# Fitting an antibody Fv to a bacterial nucleotidyltransferase domain

The site posed a mixed chemical problem. Aliphatic side chains and prolines lay among charged groups and exposed backbone, so a binder had to cover nonpolar surface while finding partners for the polar atoms it took out of water. The target was a bacterial polymerase beta nucleotidyltransferase domain-containing protein.

Target sequence: MTSTIPTQAPQRFGLPEAAIGAIQLVMAAHPEVERAILYGSRAIGRQRPASDIDLTLIGAAITPGTMARIEAELDDLLLPWMIDLSRLADLSHPPLREHIERVGVVLYGREPSPAGTP

Starting Fv: VH: QVQLVQSGGEVKKPGASVKVSCKASGYTSDDALYSWVRQAPGQGLEWMGWIDTYLDETNYEQKFQGRVTMTTDTSTGTAYMELRSLTSDDTAVYYCARIDYKTGSSGNYDGMDVWGQGTTVTVSS VL: DIQLTQSPDSLAVSLGERATINCKSSQSVYAPVLITNDLAWYQQKPGQPPKLLIYWASNRASGVPDRFSGSGSGTDFTLTISSLQAEDVAVYYCQQLFKSPYTFGGGTKVDIK

All structures, and all gains, losses and ties described here, were computational estimates rather than measurements. Numbering is sequential along each chain and follows no antibody scheme. Binder residues are marked VH or VL, and unmarked numbered residues belong to the target. Each mutant was built on the best design so far, called the reference, and compared with it.

## CDR-L1 and the VH contacts around target His93

The predicted affinity conferred by VL L34G trailed that of the starting reference. In CDR-L1, VL Leu34 had rested against target Leu88, Arg97, Ile100 and Glu101, with its backbone hydrogen-bonded to Glu101. The mutant could not be placed reliably on the target. Glycine removes the whole side chain and frees the backbone, so lost packing and a looser loop were both plausible causes.

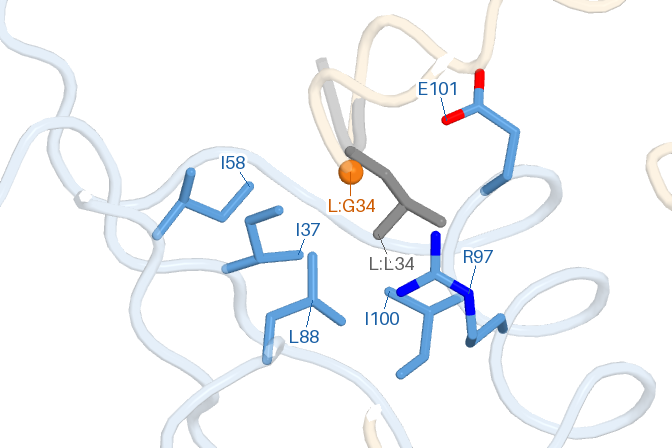
VL L34G overlaid on the reference pose near target Leu88, Arg97, Ile100 and Glu101, with the old side chain gray, the new residue orange and target residues blue. In every panel, a dashed line is a polar contact in that particular model; the description keeps to bonds found in a majority of the models.

In comparison to the reference, the binder carrying VH D52M/Y54S/D110K showed a predicted loss of affinity. In CDR-H2, VH Asp52 had hydrogen-bonded to target His93, which VH Tyr54 only grazed. In CDR-H3, VH Asp110 had formed a salt bridge with Arg97. No dependable pose emerged for the mutant. A lysine facing that arginine could have been repelled, but its effect could not be separated from the other substitutions.

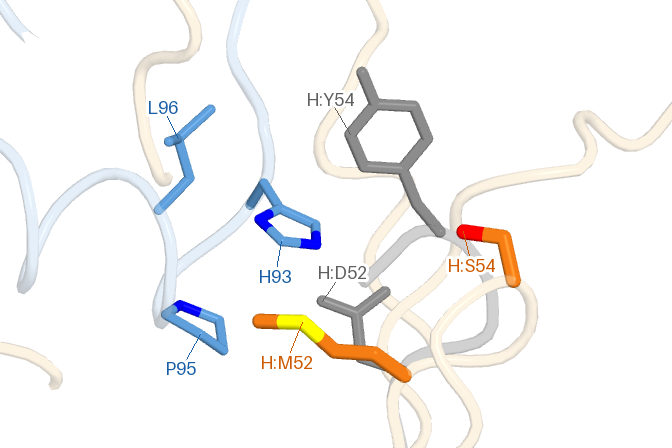
VH D52M/Y54S overlaid on the reference pose beside target His93, Pro95 and Leu96.

VH L33A was a probable wash for predicted binding, and the reference stayed. This CDR-H1 leucine had covered target Pro94 and Pro95 at the start of a helix. Alanine instead lay against His93 and made a backbone hydrogen bond to it, which may have offset the lost proline contacts.

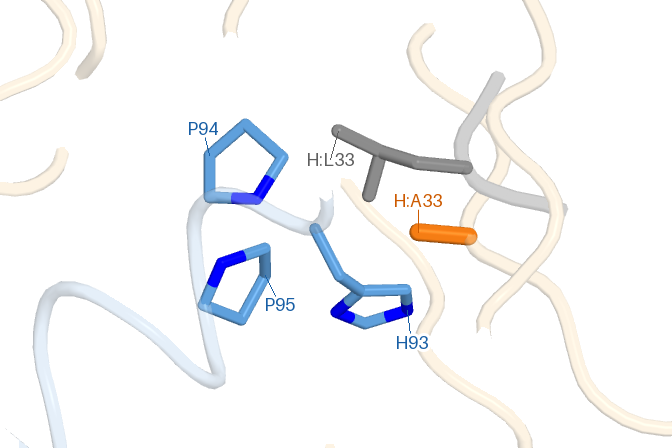
VH L33A with target His93, Pro94 and Pro95.

VL V33L was expected to raise affinity for the target, and the mutant became the reference. Like valine, leucine made backbone hydrogen bonds to target Arg35 and Glu101 and packed against Ile37 and Glu101, but it also reached Gly104. Elsewhere, VL Tyr102 gained contact with Pro95. The longer nonpolar side chain apparently filled more of the space between strand and helix without disturbing the backbone bonds.

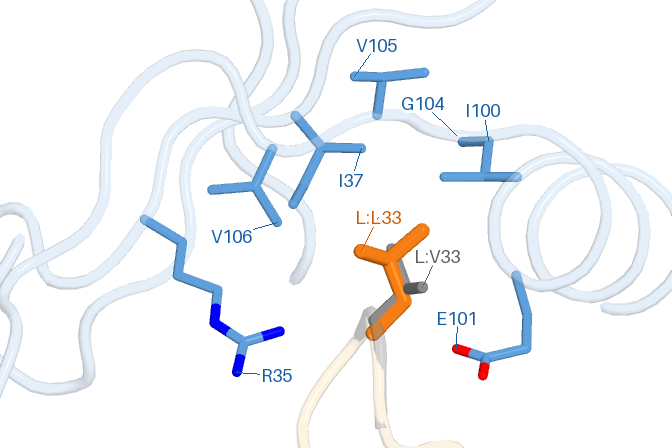
VL V33L among target Arg35, Ile37, Glu101 and Gly104.

In terms of modelled binding, VH D52S was an improvement over the reference and was carried forward. Serine kept the hydrogen bond to target His93. Around it, VH Leu33 gained contact with His93, VH Tyr54 met Leu96, and the VH Asp100 backbone bonded to Ser92. Meanwhile, VH Thr103 lost a hydrogen bond to the Asp90 backbone, and VH Asp110 stopped packing against Arg97. A small neutral hydroxyl is cheaper to bury than a carboxylate and may have let neighbouring residues settle closer.

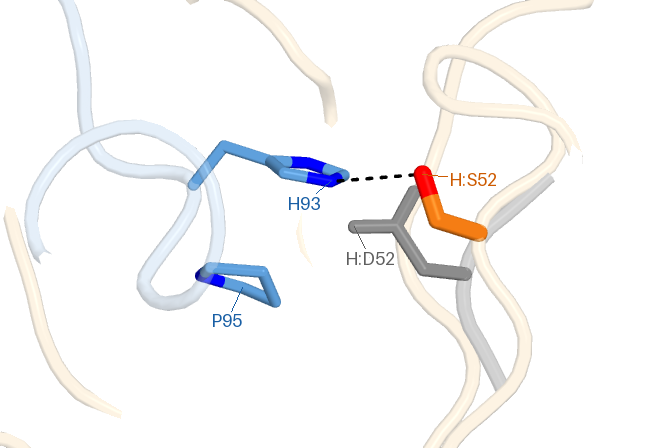
VH D52S beside target His93 and Pro95.

## CDR-L1 and CDR-H3 around the target's helices

The predicted affinity conferred by VL L33E trailed that of the reference by a wide margin. Leucine had lain against target Ile37, Glu101 and Gly104, whereas the glutamate mutant found no convincing placement. A carboxylate here would probably sit between nonpolar Ile37 and the like charge of Glu101. Together with the valine result, this suggested that extra length helped only if the side chain stayed nonpolar.

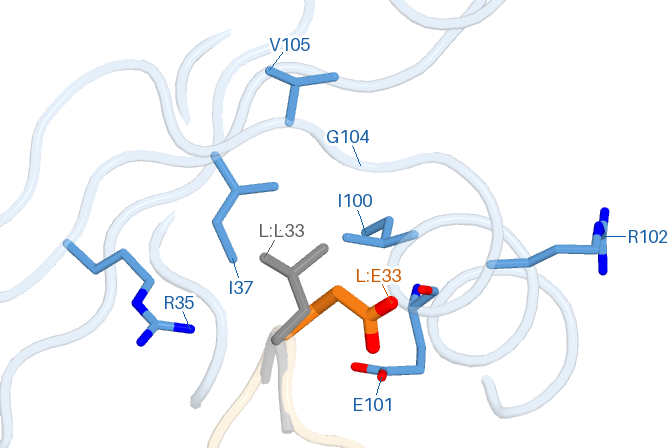
VL L33E overlaid on the reference pose near target Arg35, Ile37, Glu101 and Gly104.

Compared with the reference, the binder carrying VL D38E showed a computed gain in affinity and took its place. Both acids formed a salt bridge from CDR-L1 to target Arg97. Glutamate's extra methylene may have allowed a more comfortable geometry. The contacts alone did not explain the gain, since the only other changes were losses: VH Tyr54 left Leu96, and VH Tyr101 left Leu91.

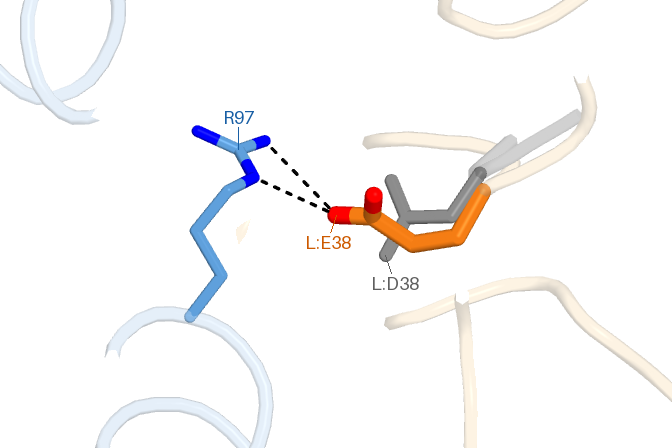
VL D38E facing target Arg97.

VH T103S/Y109S with VL F98L was modelled as a probable wash and was not kept. VH position 103 bonded to target Asp90 backbone to backbone, which serine did as readily as threonine. VH position 109 had no lasting contact in either form. In CDR-L3, VL Phe98 had brushed Glu98 and Glu101, and leucine brushed only Glu98. VH Tyr54 regained Leu96, but the altered side chains seemed to contribute little directly.

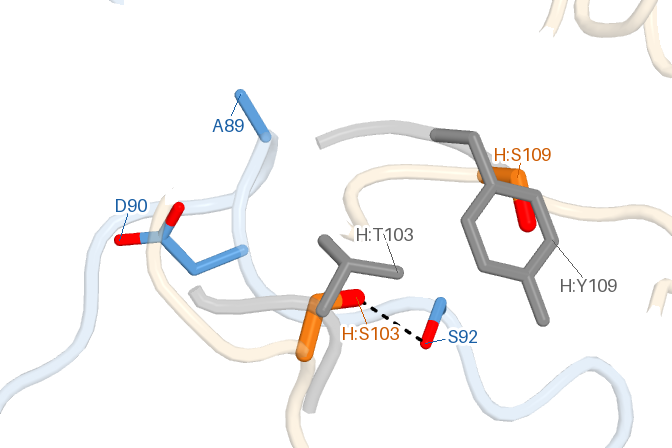
VH T103S/Y109S with target Ala89, Asp90 and Ser92.

VL L34V was expected to lower affinity sharply. Valine touched target Ala89 alone, giving up leucine's packing against Leu88, Arg97, Ile100 and Glu101 and its backbone bond to Glu101. VL Ile35 also left Ile58, and the backbone bonds from VH Asp100 to Ser92 and VH Thr103 to Asp90 disappeared, although VH Asp110 gained contact with Pro94. As with glycine, the likely problem was reach: a short, beta-branched side chain could not seat the loop as leucine had.

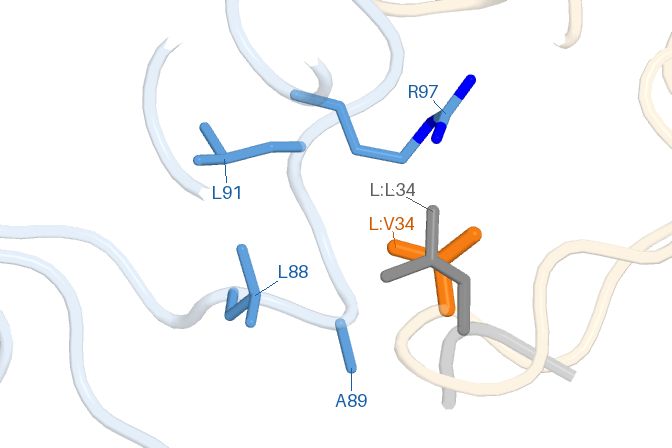
VL L34V, with the reference binder overlaid on the mutant pose, near target Leu88, Ala89, Leu91 and Arg97.

## The target surface from Leu91 to Glu101

In terms of predicted binding, VH L55F/Y101L with VL P32A was neither a gain nor a loss, so the reference stood. VH Phe55 kept leucine's contacts with target His93 and Pro95 and added Leu96. VH Leu101 packed against His93 where tyrosine had met Leu96, retaining the backbone bond to Ser92. VL Ala32 kept the backbone bond to Arg35 and traded proline's packing against Glu101 for a backbone bond to it. VH Met112 also reached Ser92. These exchanges may simply have balanced.

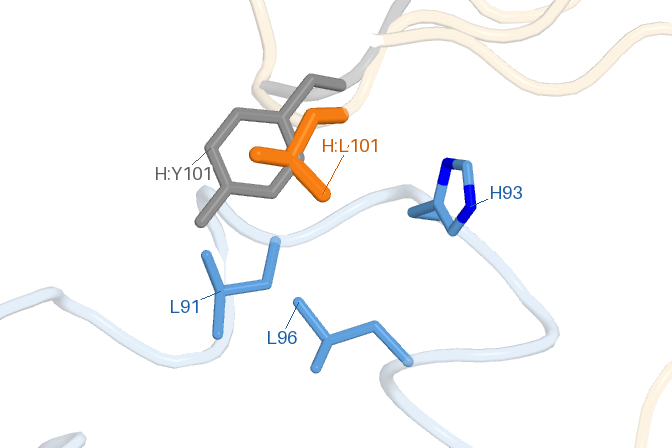
VH Y101L beside target Leu91, His93 and Leu96.

The computed affinity conferred by VH L55Y with VL E38R/Y102N fell far below that of the reference. VH Leu55 had covered target His93 and Pro95, VL Glu38 had paired with Arg97, and VL Tyr102 had lain over Pro94 and Pro95 while hydrogen-bonding to Glu98. The mutant's pose was too uncertain to read. Placing an arginine opposite Arg97 and removing the aromatic ring from the prolines were both plausible liabilities, but none of the substitutions was tested alone.

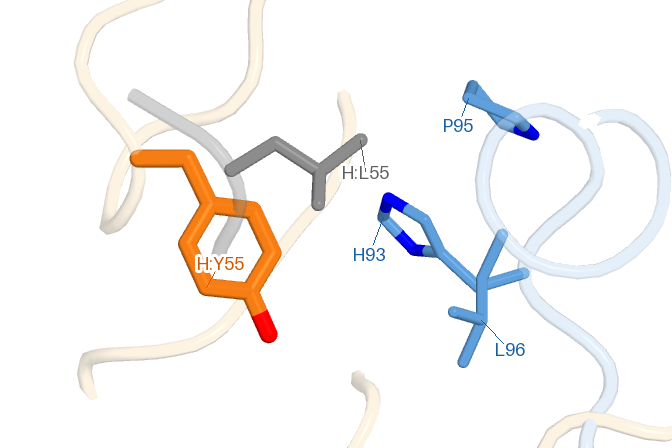
VH L55Y overlaid on the reference pose near target His93, Pro95 and Leu96.

In comparison to the reference, the binder carrying VH Y109S alone showed essentially no change in predicted affinity and was set aside. The tyrosine had made no persistent contact, and serine only skimmed target Ser92. Losing the ring at so little cost suggested that this CDR-H3 side chain was peripheral.

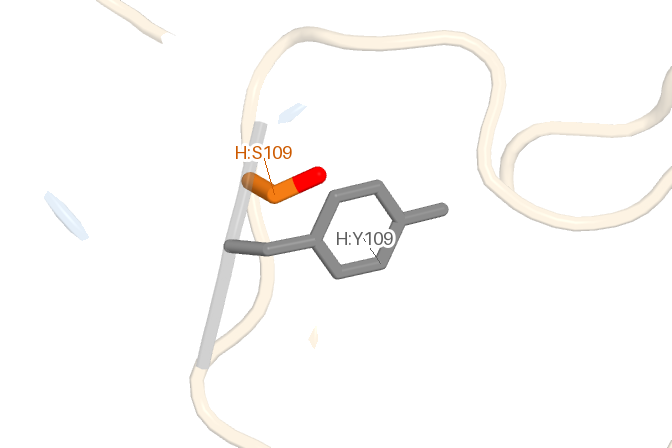
VH Y109S, with no target residue near enough to be drawn.

VH L33A/I99A with VL F98L was a probable improvement in computed binding and became the reference. VH Ala33 kept target His93 and Pro95 but released Pro94, while VH Ala99 in CDR-H3 kept Pro94 and released Ser92. VL Leu98, like phenylalanine, only grazed Glu98 and Glu101. VH Tyr54 and VH Leu55 gained Leu96 and VH Tyr101 gained Leu91, though VL Tyr102 lost Pro95.

Smaller side chains may have let the VH loops close in on the target's leucines. However, VH L33A had been neutral alone on an earlier reference, VL F98L had been part of a neutral combination, and VH I99A was never isolated, so the credit belonged to the set.

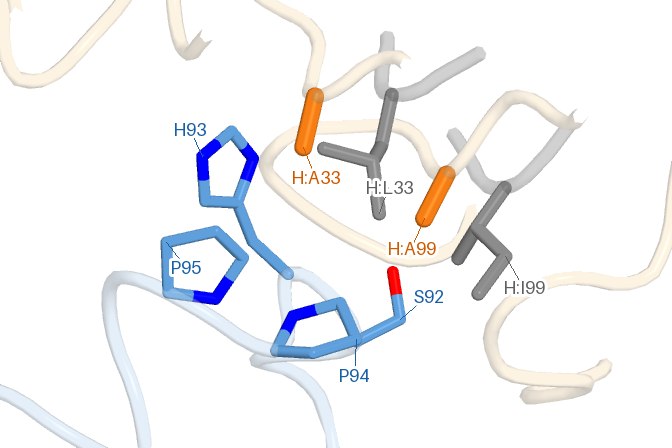
VH L33A/I99A with target Ser92, His93, Pro94 and Pro95.

VH G111Y was expected to leave affinity about where it was, and it was not retained. Glycine at this CDR-H3 position had scarcely met target Ser92, whereas tyrosine packed against Ser92 and Pro94. There appeared to be room for a ring, but the contacts did not explain why the added packing brought no benefit.

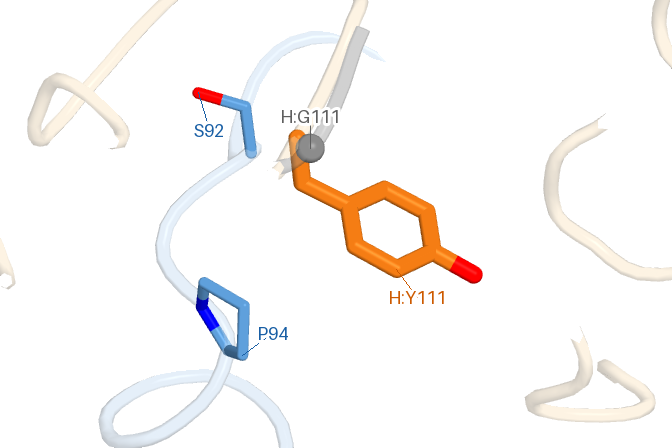
VH G111Y beside target Ser92 and Pro94.

In terms of predicted binding, VL A31I was a large step backward from the reference. Isoleucine touched target Glu101 as alanine had, but its CDR-L1 neighbours suffered. VL Leu33 lost both its packing and its backbone bond with Glu101, and VL Leu34 lost contact with Arg97. The bulkier, branched side chain probably wedged the loop away from the helix.

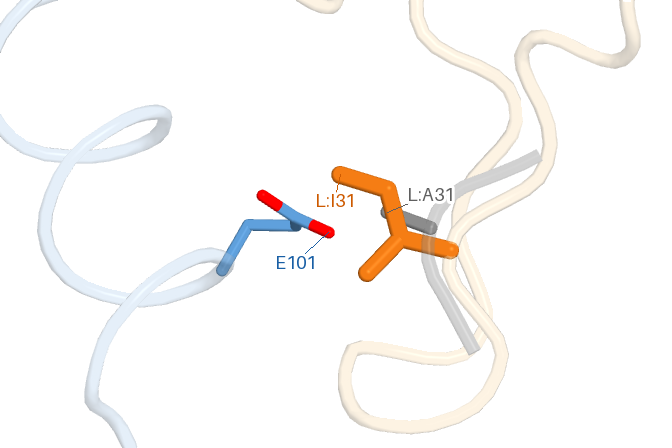
VL A31I against target Glu101.

## The whole interface

The best design carried VH L33A/D52S/I99A and VL V33L/D38E/F98L. It was predicted to bind far better than the starting Fv, and its interface was modelled with confidence.

Final Fv: VH: QVQLVQSGGEVKKPGASVKVSCKASGYTSDDAAYSWVRQAPGQGLEWMGWISTYLDETNYEQKFQGRVTMTTDTSTGTAYMELRSLTSDDTAVYYCARADYKTGSSGNYDGMDVWGQGTTVTVSS VL: DIQLTQSPDSLAVSLGERATINCKSSQSVYAPLLITNELAWYQQKPGQPPKLLIYWASNRASGVPDRFSGSGSGTDFTLTISSLQAEDVAVYYCQQLLKSPYTFGGGTKVDIK

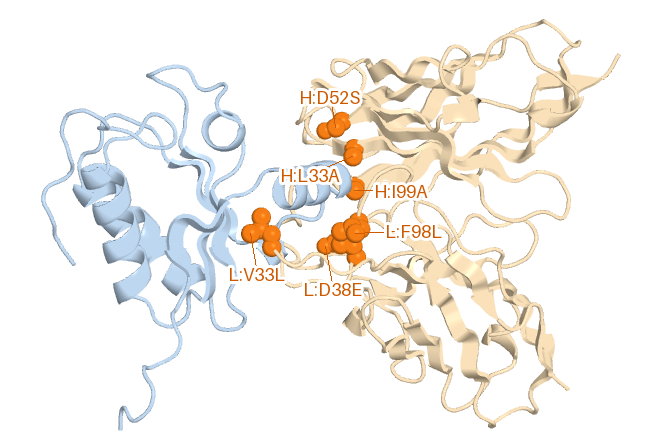
The final complex, with the target pale blue, the binder pale orange and side chains that differ from the start shown as orange spheres.

The predictions favored a closely fitted CDR-L1, with its backbone bonded to target Arg35 and Glu101. That meant leucine at VL 34 against Leu88 and Ile100, leucine at VL 33 spanning Ile37 to Gly104, and a small residue at VL 31. Target Arg97 was best met by an acid at VL 38, glutamate rather than aspartate, alongside VL Thr36 and VL Trp56.

Around target His93 and the adjoining prolines, they favored a small, neutral hydrogen-bonding residue at VH 52 and, within a combined change, alanines at VH 33 and VH 99. Larger side chains at VH 50, 54, 55 and 101 covered Pro95, Leu96 and Leu91, while VL Tyr102 joined Pro94 to Glu98, although their separate contributions remained untested. VH 109 and VH 111 tolerated the substitutions tried.

The predictions argued against shortening VL 34, placing an acid at VL 33 or adding branched bulk at VL 31. On the weaker evidence of combined substitutions, they also disfavored positive charge opposite target Arg97.